# Substitutions in a helical minibinder against an archaeal CopG-domain protein

The surface this binder covers is a run of helix and connecting loop, rich in basic and aromatic side chains and flanked by residues near the target's C-terminus. The target is an archaeal ribbon-helix-helix protein containing a CopG domain, and the 74-residue minibinder meets it mainly through its third and fourth helices. Every structure and binding outcome here is computed, with none measured experimentally.

Target sequence: MKAPERITVAMDEDTFKVFKKMRDDLGISQSELMREALKFYSKHKTLFESIEDKKVYTHAEMLSAGEHIILDIDHWLLFLSFIESHPDKEKFWDLHREVCQAHAEQFKHKFYRAEYILKRLETCNFFKLHKTSKSDFTLVLGSDVPKKFVKMELEEIFAGMDFQVEIKEDFAKLRVKVLHDG

Starting binder: NSPEQDMLDFLRKFFPDNFDELEKEFKKSLKDKESLENFYKLIMKQFEKNGNPSDSDIQEAKQLFAKLDDEMDQ

Computed backbone of the complex, before any changes:
Amino acid sequence: MKAPERITVAMDEDTFKVFKKMRDDLGISQSELMREALKFYSKHKTLFESIEDKKVYTHAEMLSAGEHIILDIDHWLLFLSFIESHPDKEKFWDLHREVCQAHAEQFKHKFYRAEYILKRLETCNFFKLHKTSKSDFTLVLGSDVPKKFVKMELEEIFAGMDFQVEIKEDFAKLRVKVLHDG
Amino acid sequence: NSPEQDMLDFLRKFFPDNFDELEKEFKKSLKDKESLENFYKLIMKQFEKNGNPSDSDIQEAKQLFAKLDDEMDQ
């Protein structure tokens, strides 16, 4: 086998601090770290070009915590439609409310503004978010089927976080006005 | 006091042992709103390391971060 190629790279102070920390944390040589970093970048660069870096990290964080599954939107809507036809549907909504209250407790450790919660839920594909002013937002749901589910979740999270928010319904949309969240 | 000074007082109150590191991270966080949001998550992790924060501690942090966020809007 041929001898490995050698190169010399200059690193600024901040980059070298990151490099040293990673080397020490992983317990590997500087050459091995460089090889692994290049392999990682080469393998994954196309993903980062097609998706915002922020969304990638959010999705990875959510899945690695083990508290989320990936579900097709059409199956989610099918479940909700079936639930609305069920005579015991109010029990589902009562339990959904409890789950949303647990989400509020988790969100206290991540967010301090109502807008940032709306952005998190958009990243999960619950709706498309349109900011119309500093305090006004339109959530485009695509249909009326998920509207009750999404509205209840927002109401319970904002109440649990002591945010004062008005939520009004339109066809396949929710209009959100943040009155106070600080 | 300014919201920036209130944050430094908060960091001294709750995290005296690593204040210097947290002050450095705080100053970096003022770059943009995403950086400030990431700093909030860092602070919540620091609380968890010291034991679970009370609801009043979390509310105090939320109010401070909301004021800093508003200041960025001018």

Each variant is built on, and compared with, the parent sequence, meaning the best design up to that point.

## 1. K41R and K62R

For the K41R and K62R variant, the predicted strength of binding grows. On binder helix 3, Arg41 still lies against target Lys110 and adds a hydrogen bond to its backbone. On helix 4, Arg62 retains the lysine's contact with target Tyr112 and its hydrogen bond to the Met161 backbone, but loses Phe163.

Arginine's guanidinium group offers several donors for backbone carbonyls, which may explain the gain, although the two substitutions are not separated here. Both are carried forward.

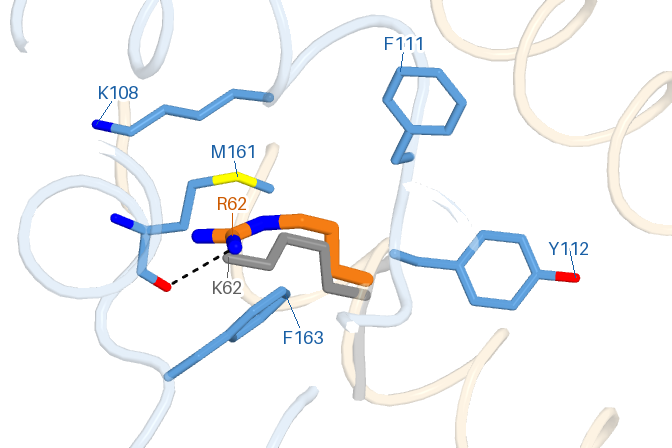
K62R near target Tyr112, Met161 and Phe163, with the old side chain gray, the new one orange and target residues blue. Each close-up shows one of several predicted models, with close polar atoms joined by dashes; the text counts only contacts that most of the models share.

## 2. L36W and A66R

The L36W and A66R variant is set against the parent sequence, and its modelled binding is essentially indistinguishable. Binder Arg66 reaches much farther than alanine, hydrogen bonding to the backbones of target Tyr112, Asp181 and Gly182 and leaning on Arg113. Meanwhile, Trp36 only grazes Tyr112, against which leucine sat well. A gain may be cancelling a loss, or neither may matter much. Neither substitution is kept.

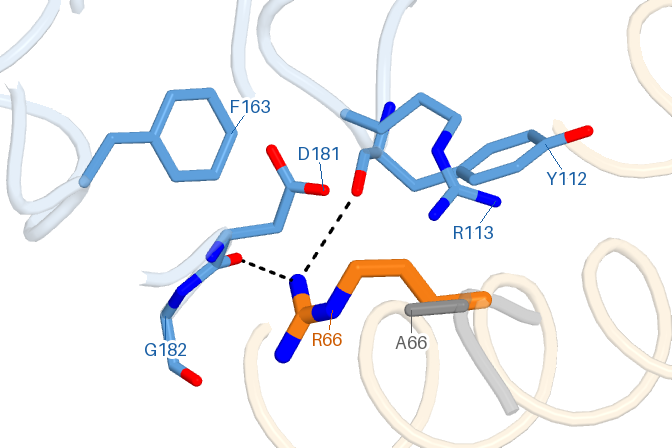
A66R with target Tyr112, Arg113, Asp181 and Gly182.

## 3. E37D and D69E

Together, E37D and D69E hurt predicted binding badly. Shortening binder residue 37 trades its packing against target Tyr112 and Tyr116 for a hydrogen bond to Tyr112. Glu69 keeps the aspartate's contacts with both tyrosines and adds a salt bridge to target Arg113, while binder Asp55 pairs with target Lys108.

The added polar contacts make this look attractive, so the lost packing at position 37 is the only visible suspect. The parent sequence stands.

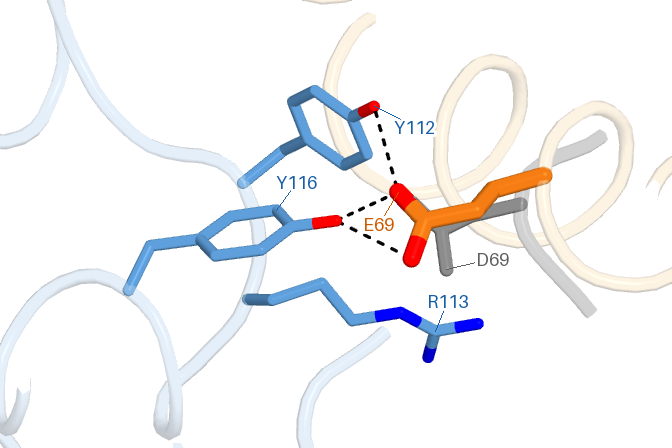
D69E beside target Tyr112, Arg113 and Tyr116.

## 4. R41K and M44R

Against the parent sequence, R41K with M44R is predicted to make a poorer binder. Returning to lysine removes the binder's hydrogen bond to the target Lys110 backbone. Arg44 keeps methionine's contact with target His109 and adds hydrogen bonds to that residue and the Lys108 backbone, and binder Arg62 picks up Phe163.

The lost bond could be responsible, as could an extra positive charge beside two target lysines. The pair is dropped.

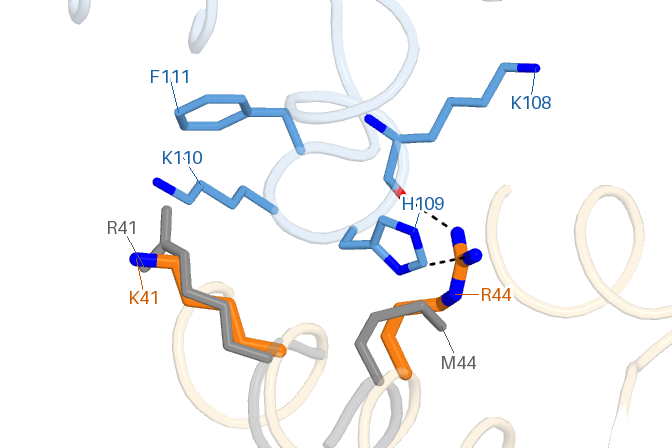
R41K and M44R alongside target Lys108, His109, Lys110 and Phe111.

## 5. D69E

With D69E alone, the computed binding worsens. Binder Glu69 again holds both target tyrosines and gains the Arg113 salt bridge, so the contacts do not account for the loss. Perhaps the extra methylene must adopt a strained conformation to reach the same partners.

The penalty is smaller than in variant 3, suggesting that E37D added to the damage there. Asp69 stays.

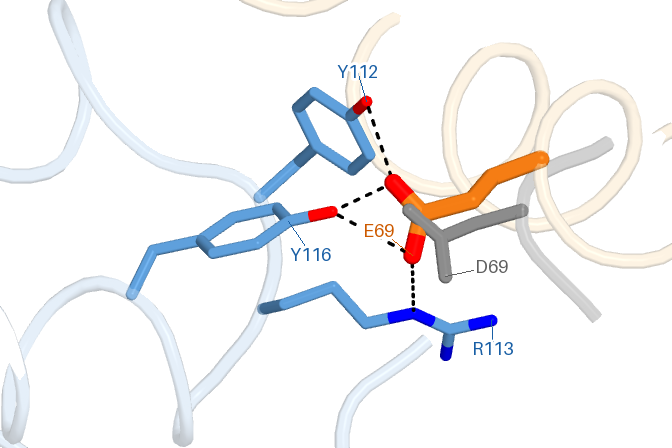
D69E with target Tyr112, Arg113 and Tyr116.

## 6. E34D and Q59K

With E34D and Q59K, the expected strength of binding rises. Binder Glu34 has no persistent partner in the parent sequence, whereas Asp34 forms a salt bridge with target Lys54. Lys59 exchanges glutamine's hydrogen bond to the target Gly182 backbone for a salt bridge with Asp162.

Matching charges at two separate edges of the site plausibly outweighs the loss of the hydrogen bond between binder Asp69 and target Tyr112. Either substitution could be responsible, and both enter the parent sequence.

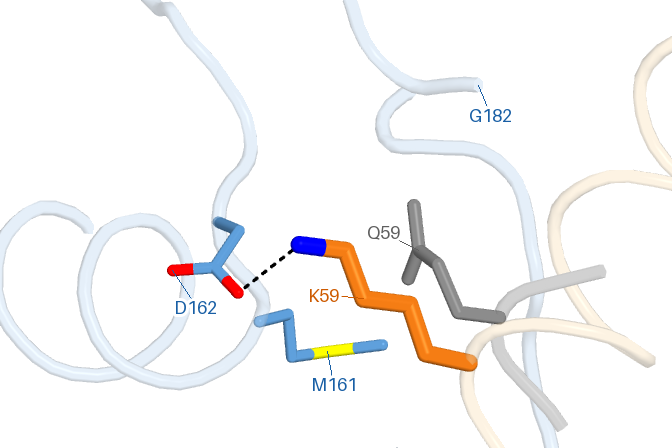
Q59K near target Met161, Asp162 and Gly182.

## 7. R62Y and F65M

Compared with the parent sequence, the R62Y and F65M variant is far inferior in predicted binding. In the parent, binder Arg62 and Phe65 both rest against target Tyr112, and the arginine also bonds to the Met161 backbone. The variant cannot be placed reliably on the target, so there are no new contacts to interpret. Disturbing two neighbors of Tyr112 at once may be the problem. Both substitutions are discarded.

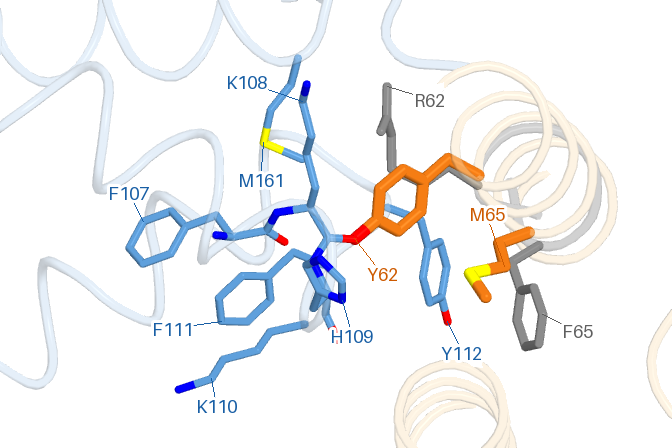
R62Y and F65M laid onto the earlier design's pose, near target Phe107 through Tyr112 and Met161.

## 8. Y40H and R62Y

Combining Y40H with R62Y does heavy harm to modelled binding. Binder Tyr40 lies along target His109 through Tyr112 and hydrogen bonds to the Lys108 backbone. The smaller histidine bonds to the Lys110 backbone instead and gives up His109. Binder Arg41 also loses its backbone bond, and Leu36 comes away from Tyr112.

Tyr62 preserves the arginine's contacts and adds target Phe163. The visible losses therefore lie on helix 3, but R62Y appears in both this and the previous variant and cannot be cleared. Neither substitution is retained.

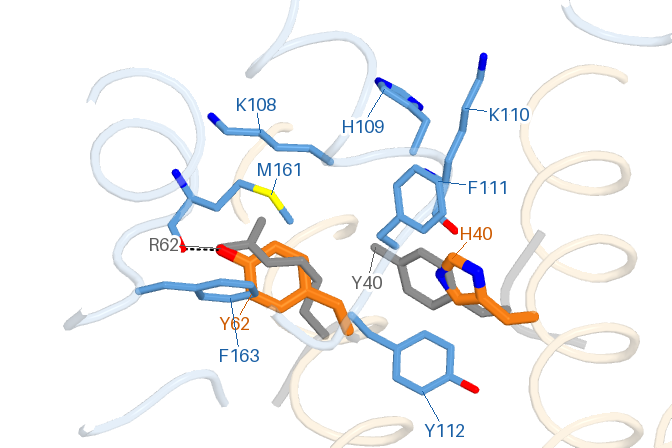
Y40H and R62Y with target Lys108 through Tyr112, Met161 and Phe163.

## 9. D9N

D9N is predicted to leave binding about where it was. Position 9 is on binder helix 1, where neither residue makes lasting contact with the target, so removing the charge has little to act on. Binder Ile58 loses its contact with target Lys108 at no evident cost. The parent sequence keeps Asp9.

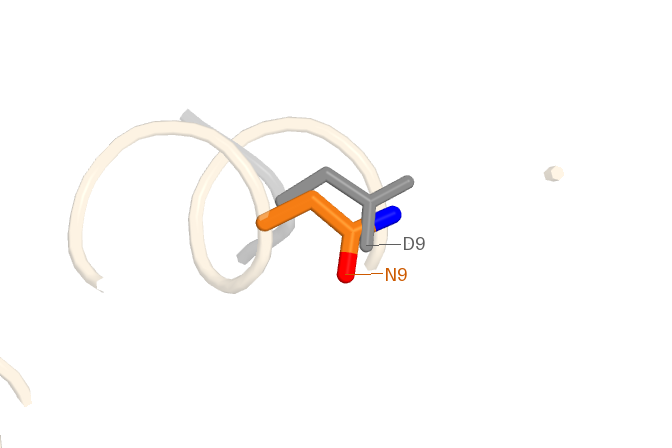
D9N, with no target residue close enough to be drawn.

## 10. Y40W and R62I

For Y40W with R62I, the computed binding is worse. Binder Trp40 hydrogen bonds to the target backbone at His109 and Lys110 instead of Lys108, and no longer contacts Phe111. As with His40, neighboring Arg41 loses its bond to Lys110, hinting that tyrosine suits the arrangement of this whole segment.

Ile62 touches target Tyr112 and Phe163, but its hydrocarbon side chain cannot bond to the Met161 backbone. Either change could be costly, and both are left behind.

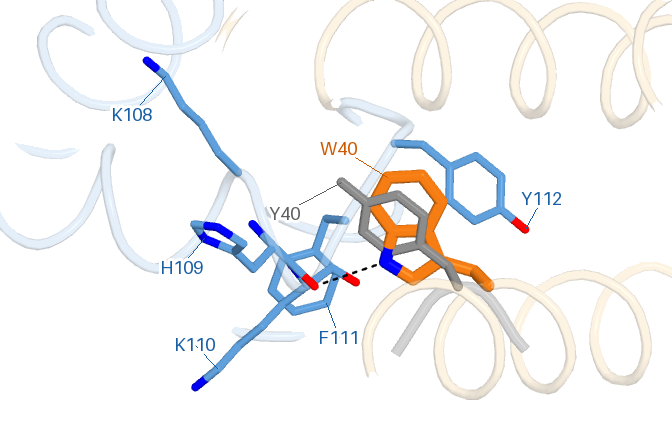
Y40W against target Lys108, His109, Lys110, Phe111 and Tyr112.

## 11. D69N

With D69N, the predicted strength of binding shrinks. Binder Asn69 keeps the contact with target Tyr112 and the hydrogen bond to Tyr116, but loses its packing on Tyr116 and the Arg113 salt bridge that aspartate makes in the current parent.

Asparagine is nearly the same size, so charge probably matters. Since glutamate also falls short, reach seems to matter too. Asp69 remains.

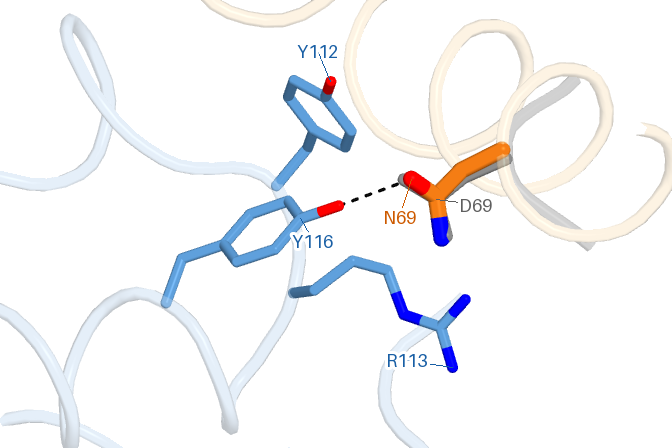
D69N beside target Tyr112, Arg113 and Tyr116.

## 12. E48R

Set against the parent sequence, E48R shows much the same modelled binding. Binder residue 48 only brushes target His109 as either glutamate or arginine, and this peripheral placement probably explains why reversing its charge is tolerated. Binder Asp69 regains its hydrogen bond to target Tyr112 without a clear benefit. The substitution is not adopted.

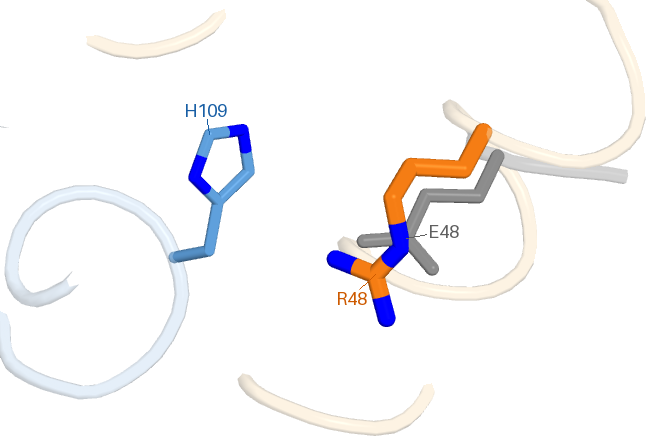
E48R near target His109.

## 13. M44S and D69H

M44S and D69H together sharply reduce the expected binding. Binder Ser44 stays against target His109 and bonds to its backbone, but Arg41 loses its bond to Lys110. His69 touches and hydrogen bonds to target Arg113, giving up the salt bridge and both tyrosines.

A bulkier, largely neutral residue at 69 would fit the earlier evidence as a cause, though M44S may contribute. The parent sequence is unchanged.

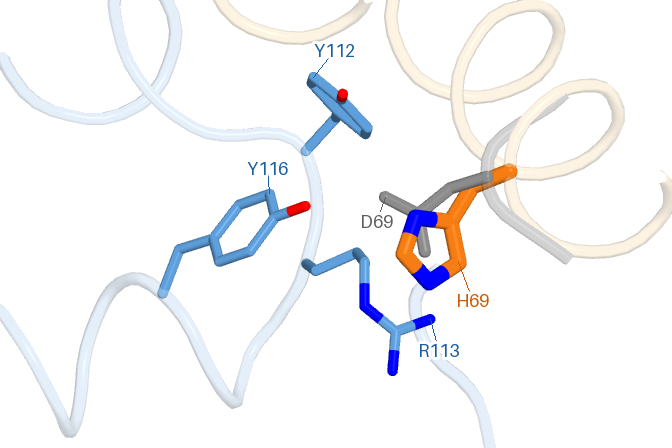
D69H with target Tyr112, Arg113 and Tyr116.

## 14. A66V

Against the parent sequence, A66V is predicted to give a better binder. Binder Ala66 touches target Arg113, whereas valine settles against Tyr112. Binder Arg62 also gains target Phe163, and Glu48 hydrogen bonds to His109. These apparently outweigh binder Gln63 leaving Gly182 and binder Lys33 approaching the like-charged Arg113.

A compact hydrophobic side chain probably improves the packing around the tyrosine ring. Val66 is carried forward.

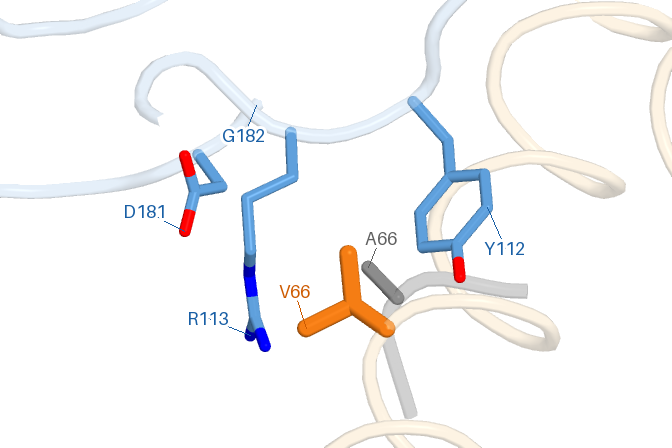
A66V among target Tyr112, Arg113, Asp181 and Gly182.

## 15. I58V and D69E

With I58V and D69E, the computed binding declines. Binder Val58 rests against target Lys108, which isoleucine only skims, and Glu69 reproduces all of aspartate's contacts. Binder Val66 gains packing and a backbone hydrogen bond with target Arg113, Lys33 moves away from that arginine, and Arg62 loses Phe163.

These shifts offer no clear explanation. The result agrees with the earlier penalty for D69E, though the effect of I58V is unresolved. Neither is kept.

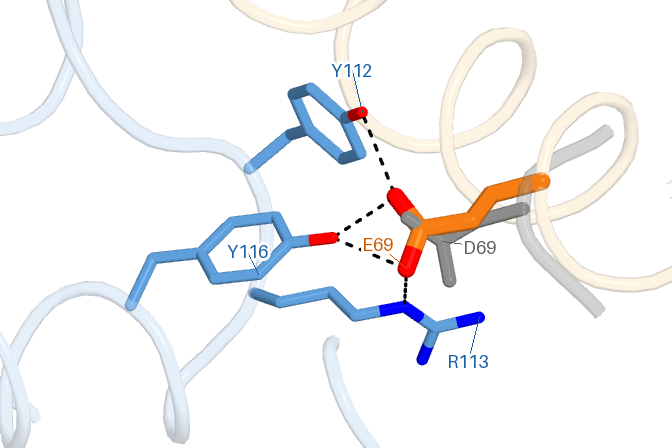
D69E next to target Tyr112, Arg113 and Tyr116.

## What this target wants from a binder

The best design is variant 14, carrying E34D, K41R, Q59K, K62R and A66V. Its interface is modelled with confidence, and its predicted binding is far better than that of the starting design.

Final binder: NSPEQDMLDFLRKFFPDNFDELEKEFKKSLKDKDSLENFYRLIMKQFEKNGNPSDSDIKEARQLFVKLDDEMDQ

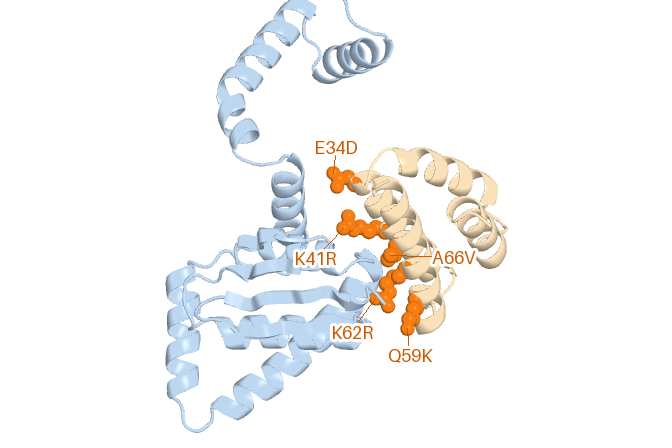
The final complex, with the target pale blue, the binder pale orange and side chains that differ from the start shown as orange spheres.

The predictions favor a binder that surrounds target Tyr112, here with Leu36, Glu37, Tyr40, Arg62, Phe65, Val66 and Asp69. The single substitutions give the firmest lessons: a compact hydrophobe at 66, and a short acid at 69 facing target Tyr112, Arg113 and Tyr116. Evidence from paired substitutions supports tyrosine at 40, glutamate at 37, and arginines at 41 and 62 that reach the target backbone at Lys110 and Met161.

Around the rim, the models favor complementary charge, with binder Asp34 meeting target Lys54. Lys59 arrives in the same variant, but its salt bridge to target Asp162 does not persist in the final model. Binder positions 9 and 48 appear tolerant of the changes tried.

The predictions argue against lengthening or neutralizing Asp69 and, less decisively, against replacing binder Tyr40, Met44, Arg62 or Phe65. They also caution against trusting an added hydrogen bond or salt bridge by itself, since several variants gain one and are still predicted to bind less well.